Engineer: The starting design is a nanobody against an EndoU domain-containing protein from the Terrabacteria group.

Target: MLDKKGMEHILTRHHPNYWDGSVKKTQSFFDSSMSVDDVQSAIGQVMRQNRDTLVQRGSQGMYQIRGNVNGVDYVLGMNRGRVGQFYPESP

Starting binder: QLQLVESGGGLVQAGGSMRLSCAASGFISNYIVGWHRQAPGKQRELVAKIYGGGTGYDDSVKGRFTISRDNTKNTVYLQMNSLKVEDTAVYYCAAIDVGVPDSELYWGQGTQVTVSS

Predicted complex (target, then binder):
């Protein structure tokens, strides 16, 4: 489940317009032309591409799924049934 | 690798103004450039950023600080007005390329700003 806090966390880490300065060693960013709605849509598309995994794993534990939206590969992180990470992956 | 050099720091009385400069060794048009500060005993915090035509500010400096960029000089500025003692910190310029995945954040060496009452 993606809630307001999860979306805020994703945007402040990975969207150029909302970035809060957070980085450890490296950071990946969404294309700056993506709106908040575009990011939300991309999350939904990655989840639909991984429906079987989401059904199997459900709300238990921490795991990642991957998908492709408009030619860009993304990582989506699940933590106890909540979406907590979403960012573009290196080719 | 991108190199960043800050200048313009120093001692200023409360209520005063100061302008910091961050000169980059190359083109920064695809970078977010930010000013961070670190006061004694505190974590480094982002206070202002610029990317394209958009800017963002920490609430503690809104209305007092202005970030701007001159791409022809590869330089980013921080205009600091109405300075307060709590603005005392080492100010760092930082830049990260948003056009490539797994980008590294590049830091300058820092410039001290001291606001006296």
């Amino acid at each position: 489940m993606l809630d307001k806090k999860g979306m805020e966390h994703i945007l402040t880490r990975h969207h150029p317009n909302y970035w809060d300065g957070s980085v450890k060693k490296t950071q990946s960013f969404f294309d700056s032309s993506m709106s908040v709605d575009d990011v939300q849509s991309a999350i939904g598309q990655v989840m639909r591409q991984n429906r079987d995994t989401l059904v199997q794993r459900g709300s238990q534990g921490m795991y990642q799924i991957r998908g492709n939206v408009n030619g860009v590969d993304y990582v989506l992180g699940m933590n106890r049934g909540r979406v907590g990470q979403f960012y573009p992956e290196s080719p | 690798q991108l190199q960043l050099v800050e200048s313009g720091g120093g001692l200023v009385q409360a209520g005063g103004s100061m302008r910091l400069s961050c000169a980059a060794s190359g083109f920064i048009s695809n970078y977010i450039v930010g000013w961070h500060r670190q006061a004694p005993g505190k974590q480094r915090e982002l206070v202002a950023k610029i990317y394209g035509g958009g800017t963002g500010y920490d609430d503690s400096v809104k209305g007092r600080f202005t970030i701007s960029r001159d791409n022809t000089k590869n330089t980013v500025y921080l205009q600091m007005n109405s300075l307060k003692v709590e603005d005392t910190a080492v100010y760092y310029c930082a830049a990260i390329d948003v056009g490539v995945p797994d980008s590294e954040l590049y830091w300058g060496q820092g410039t001290q700003v001291t606001v006296s009452s």

How does it sit?

Analyst: It has no reliable placement on the target. The structures and binding effects discussed here may be plausible, but all are computed, not measured. Numbering runs sequentially along each chain, not by an antibody scheme.

Engineer: Take Ile32Lys in the binder's CDR1 loop with Val98Tyr + Asp102Asn + Ser103Thr in CDR3. None of the old residues has defined contacts.

Analyst: This mutant is computed to be unfavorable, so the start remains the running best. Its placement is also uncertain, leaving no contacts to explain why.

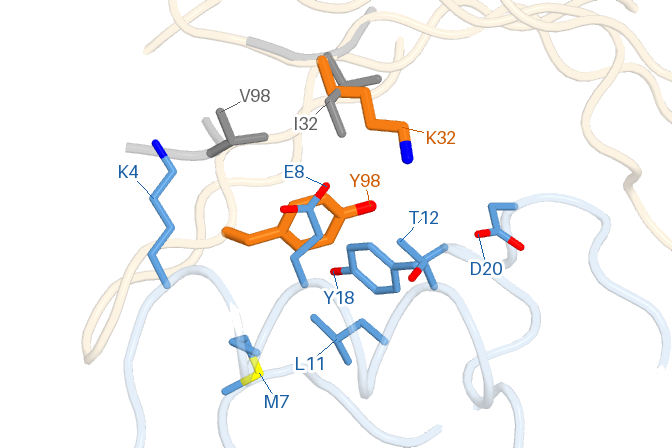
Val98Tyr and Ile32Lys near target Leu11, Tyr18 and Asp20, with the old binder overlaid on the new pose, old side chains gray, new ones orange and target residues blue. The close-ups each come from a single predicted structure, whose polar contacts are dashed; the description keeps to bonds found in a majority of the models.

Engineer: What about Gly52Asp in CDR2 with Asp102Gly + Ser103Gln, again from the unplaced start?

Analyst: The computed effect is neutral, and the start stays. Moving a negative charge from CDR3 to CDR2 this way yields no dependable pose.

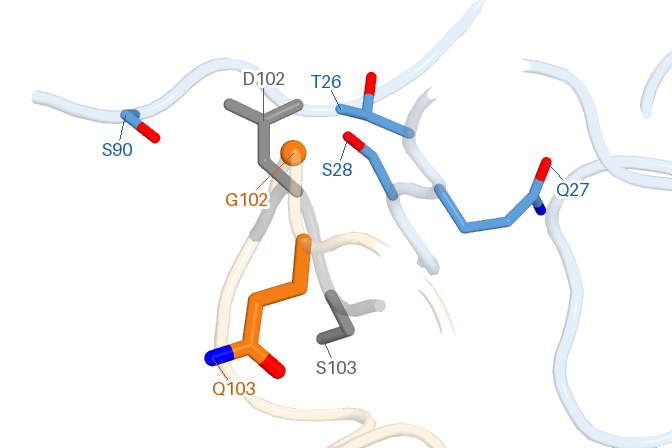
Asp102Gly and Ser103Gln beside target Gln27, Ser28 and Ser90.

Engineer: And Ile32Leu + Ile96Val + Val100Thr + Asp102Gly, spanning CDR1 and CDR3?

Analyst: That is computed to be favorable and becomes the running best. A pose emerges: Leu32 packs against target Trp19 and Phe29, Val96 against target Gln27 and Phe29, and Thr100 grazes that glutamine. Gly102's backbone hydrogen-bonds to target Ser28 and the backbone of target Gln27. Aliphatic side chains probably suit the aromatic patch while glycine lets the loop approach, though Asp102Gly did not suffice in the previous mutant.

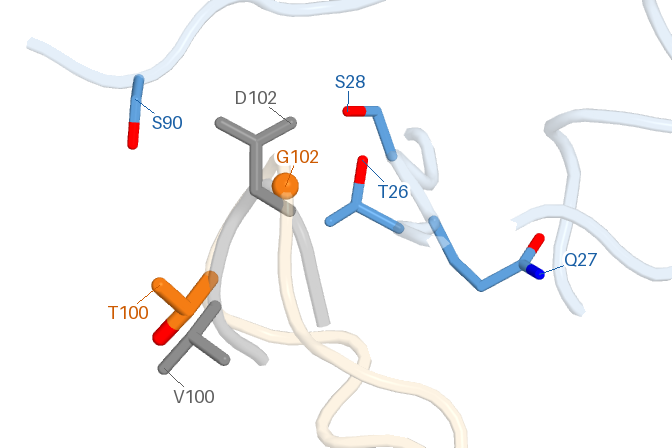
Asp102Gly and Val100Thr beside target Thr26, Gln27 and Ser28.

Engineer: Consider Leu32Val + Ser103Asn. Leu32 rests on target Trp19 and Phe29, and Ser103 pairs backbones with target Gln27.

Analyst: It is computed to be strongly unfavorable, with no trustworthy pose. Shorter valine may fail to reach the rings, but the asparagine could also contribute.

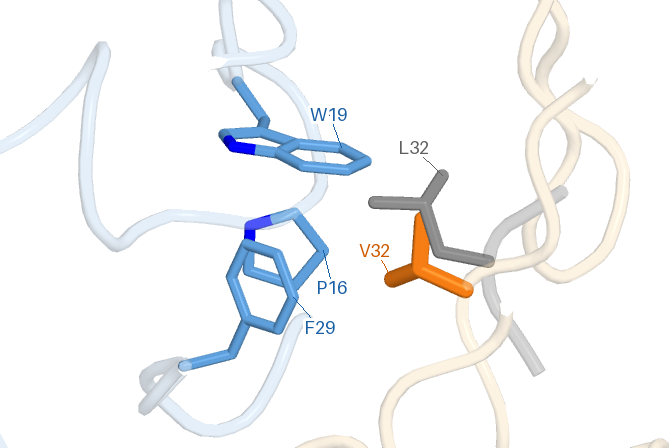
Leu32Val with target Pro16, Trp19 and Phe29.

Engineer: Leu32Gln + Thr100His replaces that same leucine and the threonine brushing target Gln27. What happens?

Analyst: The pair is computed to be very unfavorable, and the placement becomes uncertain. A polar amide is plausibly a poor substitute for leucine against aromatic rings.

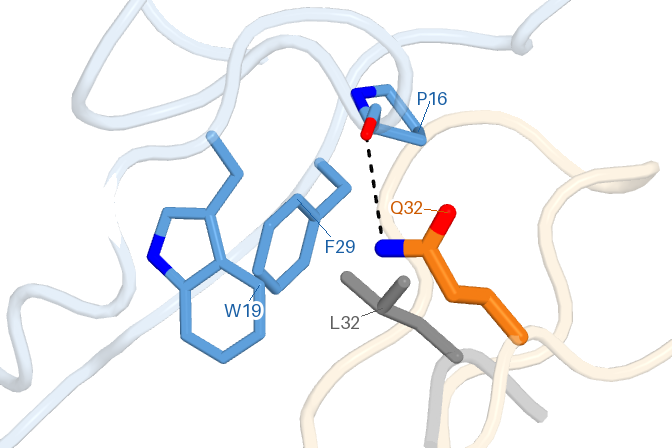
Leu32Gln with target Pro16, Trp19 and Phe29.

Engineer: How about Gly53Glu + Gly99Lys, in CDR2 and CDR3? Neither glycine touches the target consistently.

Analyst: Computed to be favorable, both changes join the running best. Glu53 finds no steady partner, while Lys99 just reaches target Asp31. Opposite charges may help, though so light a contact is a thin explanation.

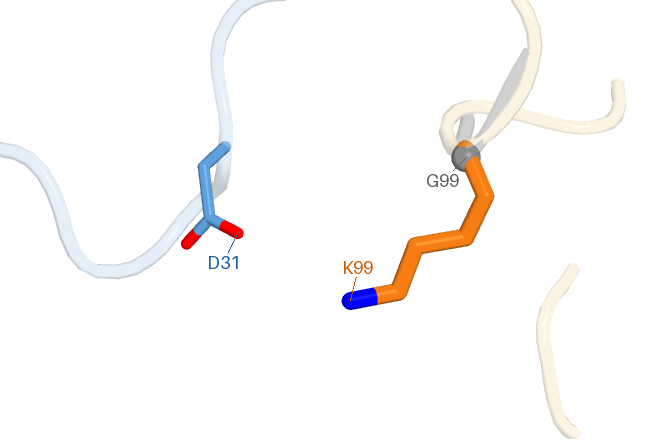
Gly99Lys near target Asp31.

Engineer: Now Tyr51Phe + Val98Ile + Ser103Ala. Tyr51 in CDR2 lies against target Pro16 and Ser32, Val98 against target Pro16 and Phe29, and Ser103 bonds to target Gln27.

Analyst: These are computed to be unfavorable together. Ile98 and Ala103 preserve the old contacts, but Phe51 loses target Pro16, whose backbone gains a hydrogen bond from binder Lys49. The contacts shift too little to give a clear cause.

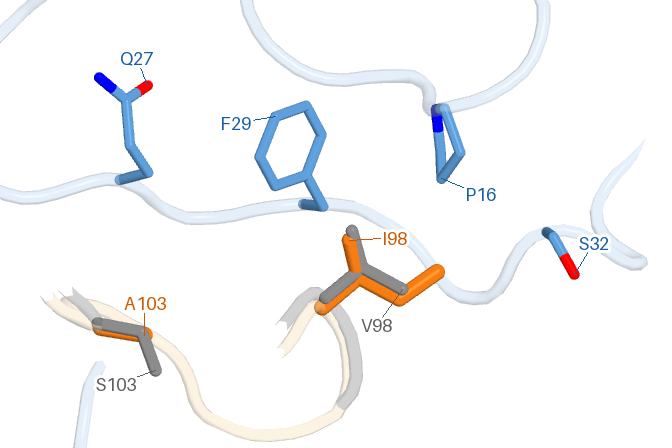
Val98Ile and Ser103Ala among target Pro16, Gln27 and Phe29.

Engineer: What of Pro101Lys + Gly102Asp in CDR3? Pro101 lies along target Pro88, Glu89 and Ser90, with a backbone bond to that serine. Gly102 bonds to target Gln27 and Ser28.

Analyst: The computed effect is strongly unfavorable, and no pose is dependable. Proline restricts a backbone while glycine permits unusual turns, so replacing both may distort the loop.

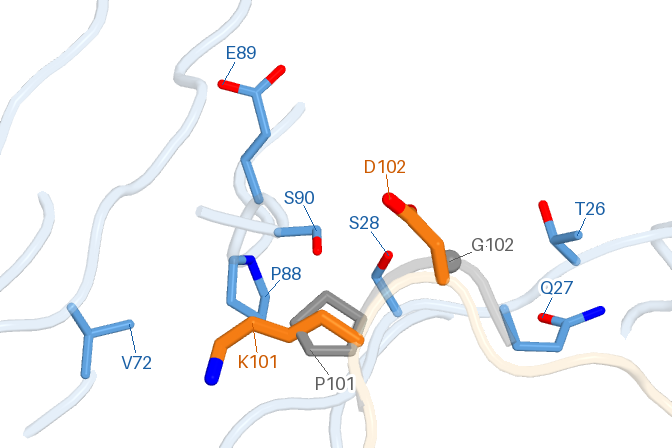
Pro101Lys and Gly102Asp near target Gln27, Ser28, Glu89 and Ser90.

Engineer: Take Leu32Ile + Tyr51Asp + Val98Thr + Ser103Thr. The old residues cover target Pro16, Trp19, Phe29 and Ser32 and bond to target Gln27.

Analyst: This mutant is computed to be highly unfavorable and cannot be placed reliably. Making two packing residues more polar while rebranching the leucine probably disrupts the hydrophobic contact.

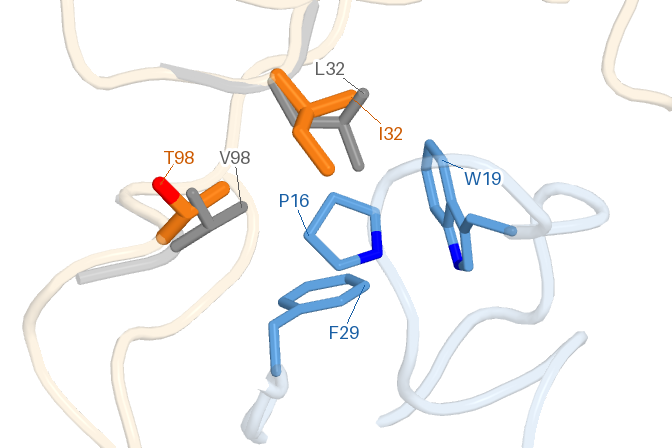
Val98Thr and Leu32Ile overlaid on the earlier pose, by target Pro16, Trp19 and Phe29.

Engineer: And Leu32Gln + Tyr51Phe + Val96Asn + Gly102Asp? Leu32 and Val96 share target Phe29, Tyr51 meets target Pro16, and Gly102 bonds to target Gln27.

Analyst: The set is computed to be very unfavorable, leaving no clear pose. Amides beside the aromatic patch and a side chain in glycine's place are both plausible causes.

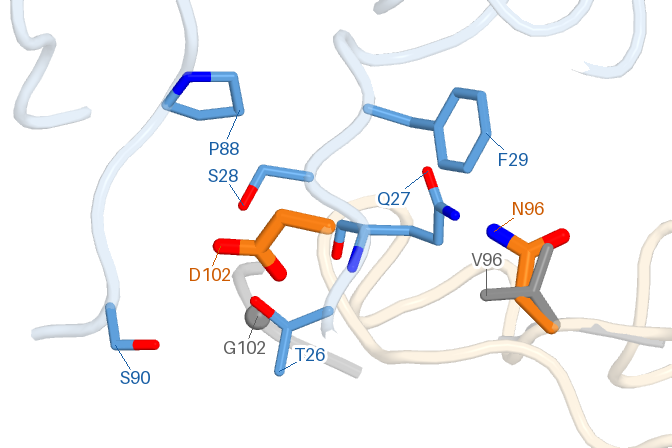
Gly102Asp and Val96Asn overlaid on the earlier pose, by target Gln27, Ser28 and Phe29.

Engineer: Consider Tyr51Phe + Pro101Tyr + Ser103Gly + Leu105Asn. On the target, the old residues respectively touch Pro16 and Ser32, Pro88 through Ser90, Gln27, and Val23.

Analyst: It is computed to be about neutral, so the running best stands. Phe51 keeps both partners, Tyr101 loses target Pro88 and the bond to target Ser90, and Gly103 loses its backbone pairing. Asn105 in CDR3 retains target Val23 and adds hydrogen bonds to target Gln27 and the backbone of target Lys24. Gains may offset losses.

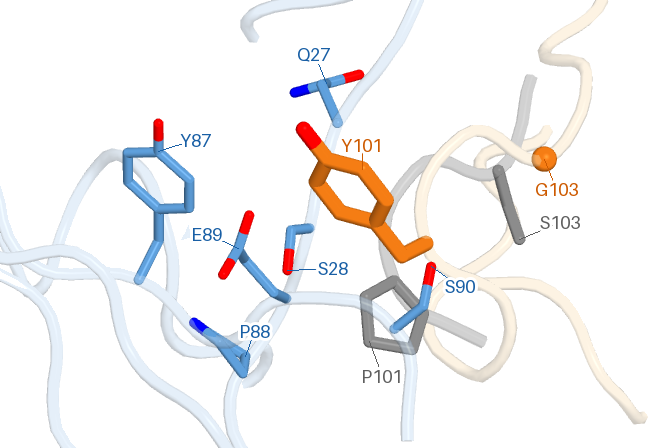
Pro101Tyr and Ser103Gly near target Gln27, Pro88, Glu89 and Ser90.

Engineer: What about Gly54Ser + Asp97Tyr + Ser103Gln? Gly54 in CDR2 and Asp97 in CDR3 lack steady contacts, while Ser103 pairs with target Gln27.

Analyst: This combination is computed to be favorable and becomes the running best. Ser54 hydrogen-bonds to target Asn17, Gln103 keeps the backbone pairing, and Tyr97 has no steady partner. Binder Lys49 now packs along target Asn17, Tyr18 and Trp19, though its bond to that asparagine's backbone goes, as does Pro101's to target Ser90. A closer CDR2 fit may explain the gain, but no change is isolated.

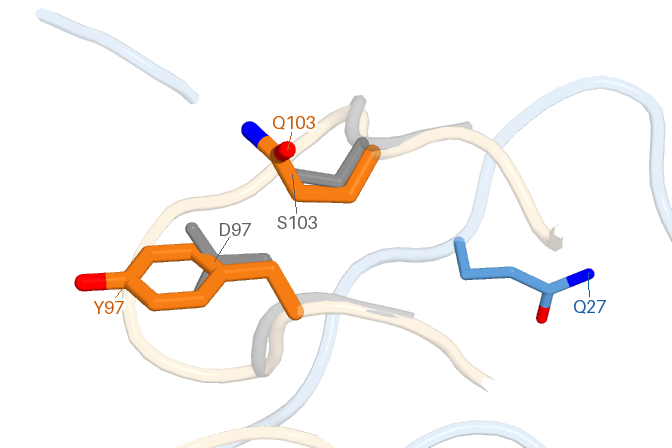
Ser103Gln and Asp97Tyr with target Gln27.

Engineer: Now Val96Ile + Pro101His + Gly102Tyr + Gln103Ala, where CDR3 meets target Gln27 through Phe29 and Pro88 through Ser90.

Analyst: That is computed to be strongly unfavorable, without a credible placement. Alanine at 103 kept the backbone bond earlier, so added bulk at the other positions seems the likelier cause.

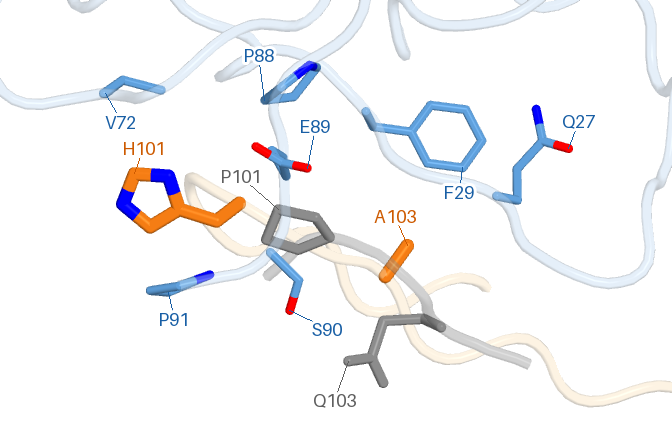
Pro101His and Gln103Ala near target Gln27, Pro88 and Ser90.

Engineer: And Lys99Gly + Thr100Val + Leu105Phe? Lys99 now forms a salt bridge with target Asp31, Thr100 grazes target Gln27, and Leu105 rests on target Val23.

Analyst: The mutant is computed to be unfavorable. Phe105 spreads over target Trp19, Val23 and Gln27, but Gly99 and Val100 hold no steady contact, and binder Leu46 and Lys49 lose some packing. The larger ring apparently cannot repay these losses, salt bridge included.

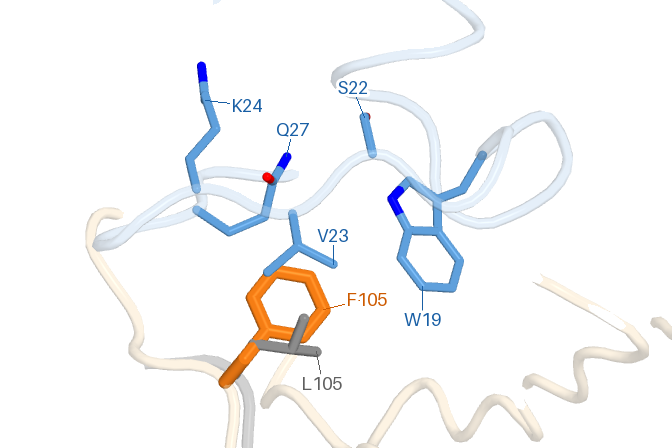
Leu105Phe among target Trp19, Val23 and Gln27.

Engineer: Take Leu32Val + Val96Trp + Pro101Ala + Gly102Ala. The first two positions touch target Phe29, the proline target Pro88 through Ser90, and the glycine target Gln27 and Ser28.

Analyst: Together they are computed to be highly unfavorable, and the pose is unresolved. Tryptophan may crowd valine's space while the alanines alter the turn.

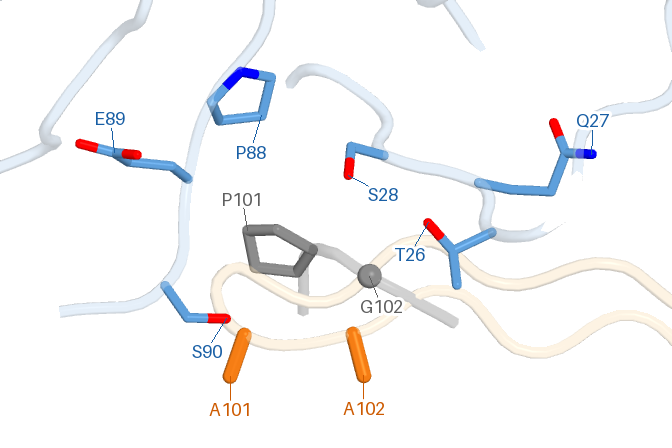
Pro101Ala and Gly102Ala overlaid on the earlier pose, by target Gln27, Ser28 and Pro88.

Engineer: What about Leu32Val + Tyr51Thr? Leu32 contacts target Trp19 and Phe29, and Tyr51 target Pro16 and Ser32.

Analyst: The computed result is very unfavorable, with no reliable pose. Both replacements are shorter and branch near the backbone, so they may leave gaps against the target.

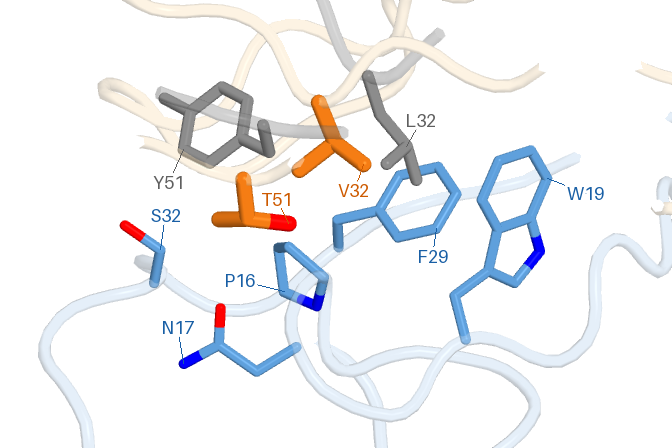
Leu32Val and Tyr51Thr with target Pro16, Trp19, Phe29 and Ser32.

Engineer: And Lys49Leu + Val96Ser + Val98Phe? Lys49 in CDR2 lies along target Asn17 through Trp19 and bonds to that tryptophan's backbone. Both valines touch target Phe29.

Analyst: This is computed to be strongly unfavorable, and the placement is uncertain. Leucine cannot supply lysine's side-chain hydrogen bond, and serine and phenylalanine may fit poorly around target Phe29. Their effects cannot be separated.

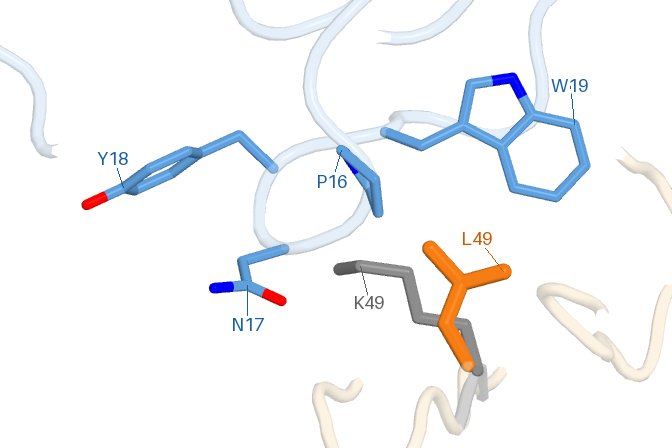
Lys49Leu overlaid on the earlier pose, by target Asn17, Tyr18 and Trp19.

Engineer: Which design is best overall?

Analyst: The one carrying Ile32Leu + Gly53Glu + Gly54Ser + Ile96Val + Asp97Tyr + Gly99Lys + Val100Thr + Asp102Gly + Ser103Gln. It is computed to be far more favorable than the start, with moderate confidence in its predicted interface.

Its sequence: QLQLVESGGGLVQAGGSMRLSCAASGFISNYLVGWHRQAPGKQRELVAKIYGESTGYDDSVKGRFTISRDNTKNTVYLQMNSLKVEDTAVYYCAAVYVKTPGQELYWGQGTQVTVSS

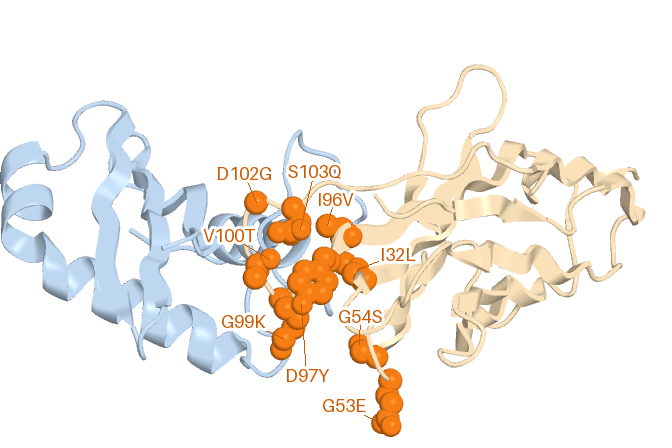
The final complex, with the target pale blue, the binder pale orange and side chains that differ from the start as orange spheres.

Engineer: What does this target want from a binder?

Analyst: The predictions favor moderately sized hydrophobic side chains on a site made mostly of loops: Leu32 against target Trp19 and Phe29, with Val96 and Val98 sharing that phenylalanine. In CDR3 they favor Pro101 beside target Pro88 through Ser90, then Gly102 pairing backbones with target Gln27. Every reliably placed design has Leu32, Val96 and Gly102, though none is tested alone. Binder position 103 is more permissive, since serine, alanine and glutamine all make its backbone bond.

Around that core, they favor an aromatic residue at binder position 51, Lys49 along target Asn17 through Trp19, a small hydrogen-bonding residue at 54, and Lys99 opposite target Asp31. Leu105 and framework Trp107 cover target Val23, while framework His36 and Leu46 meet the target's Trp19 to Gly21 stretch.

They disfavor mutants with polar or beta-branched residues at binder position 32, polar or bulky ones at 96 and 98, small polar ones at 51, or a side chain at 102. Because the changes come in groups, each of these preferences is an inference.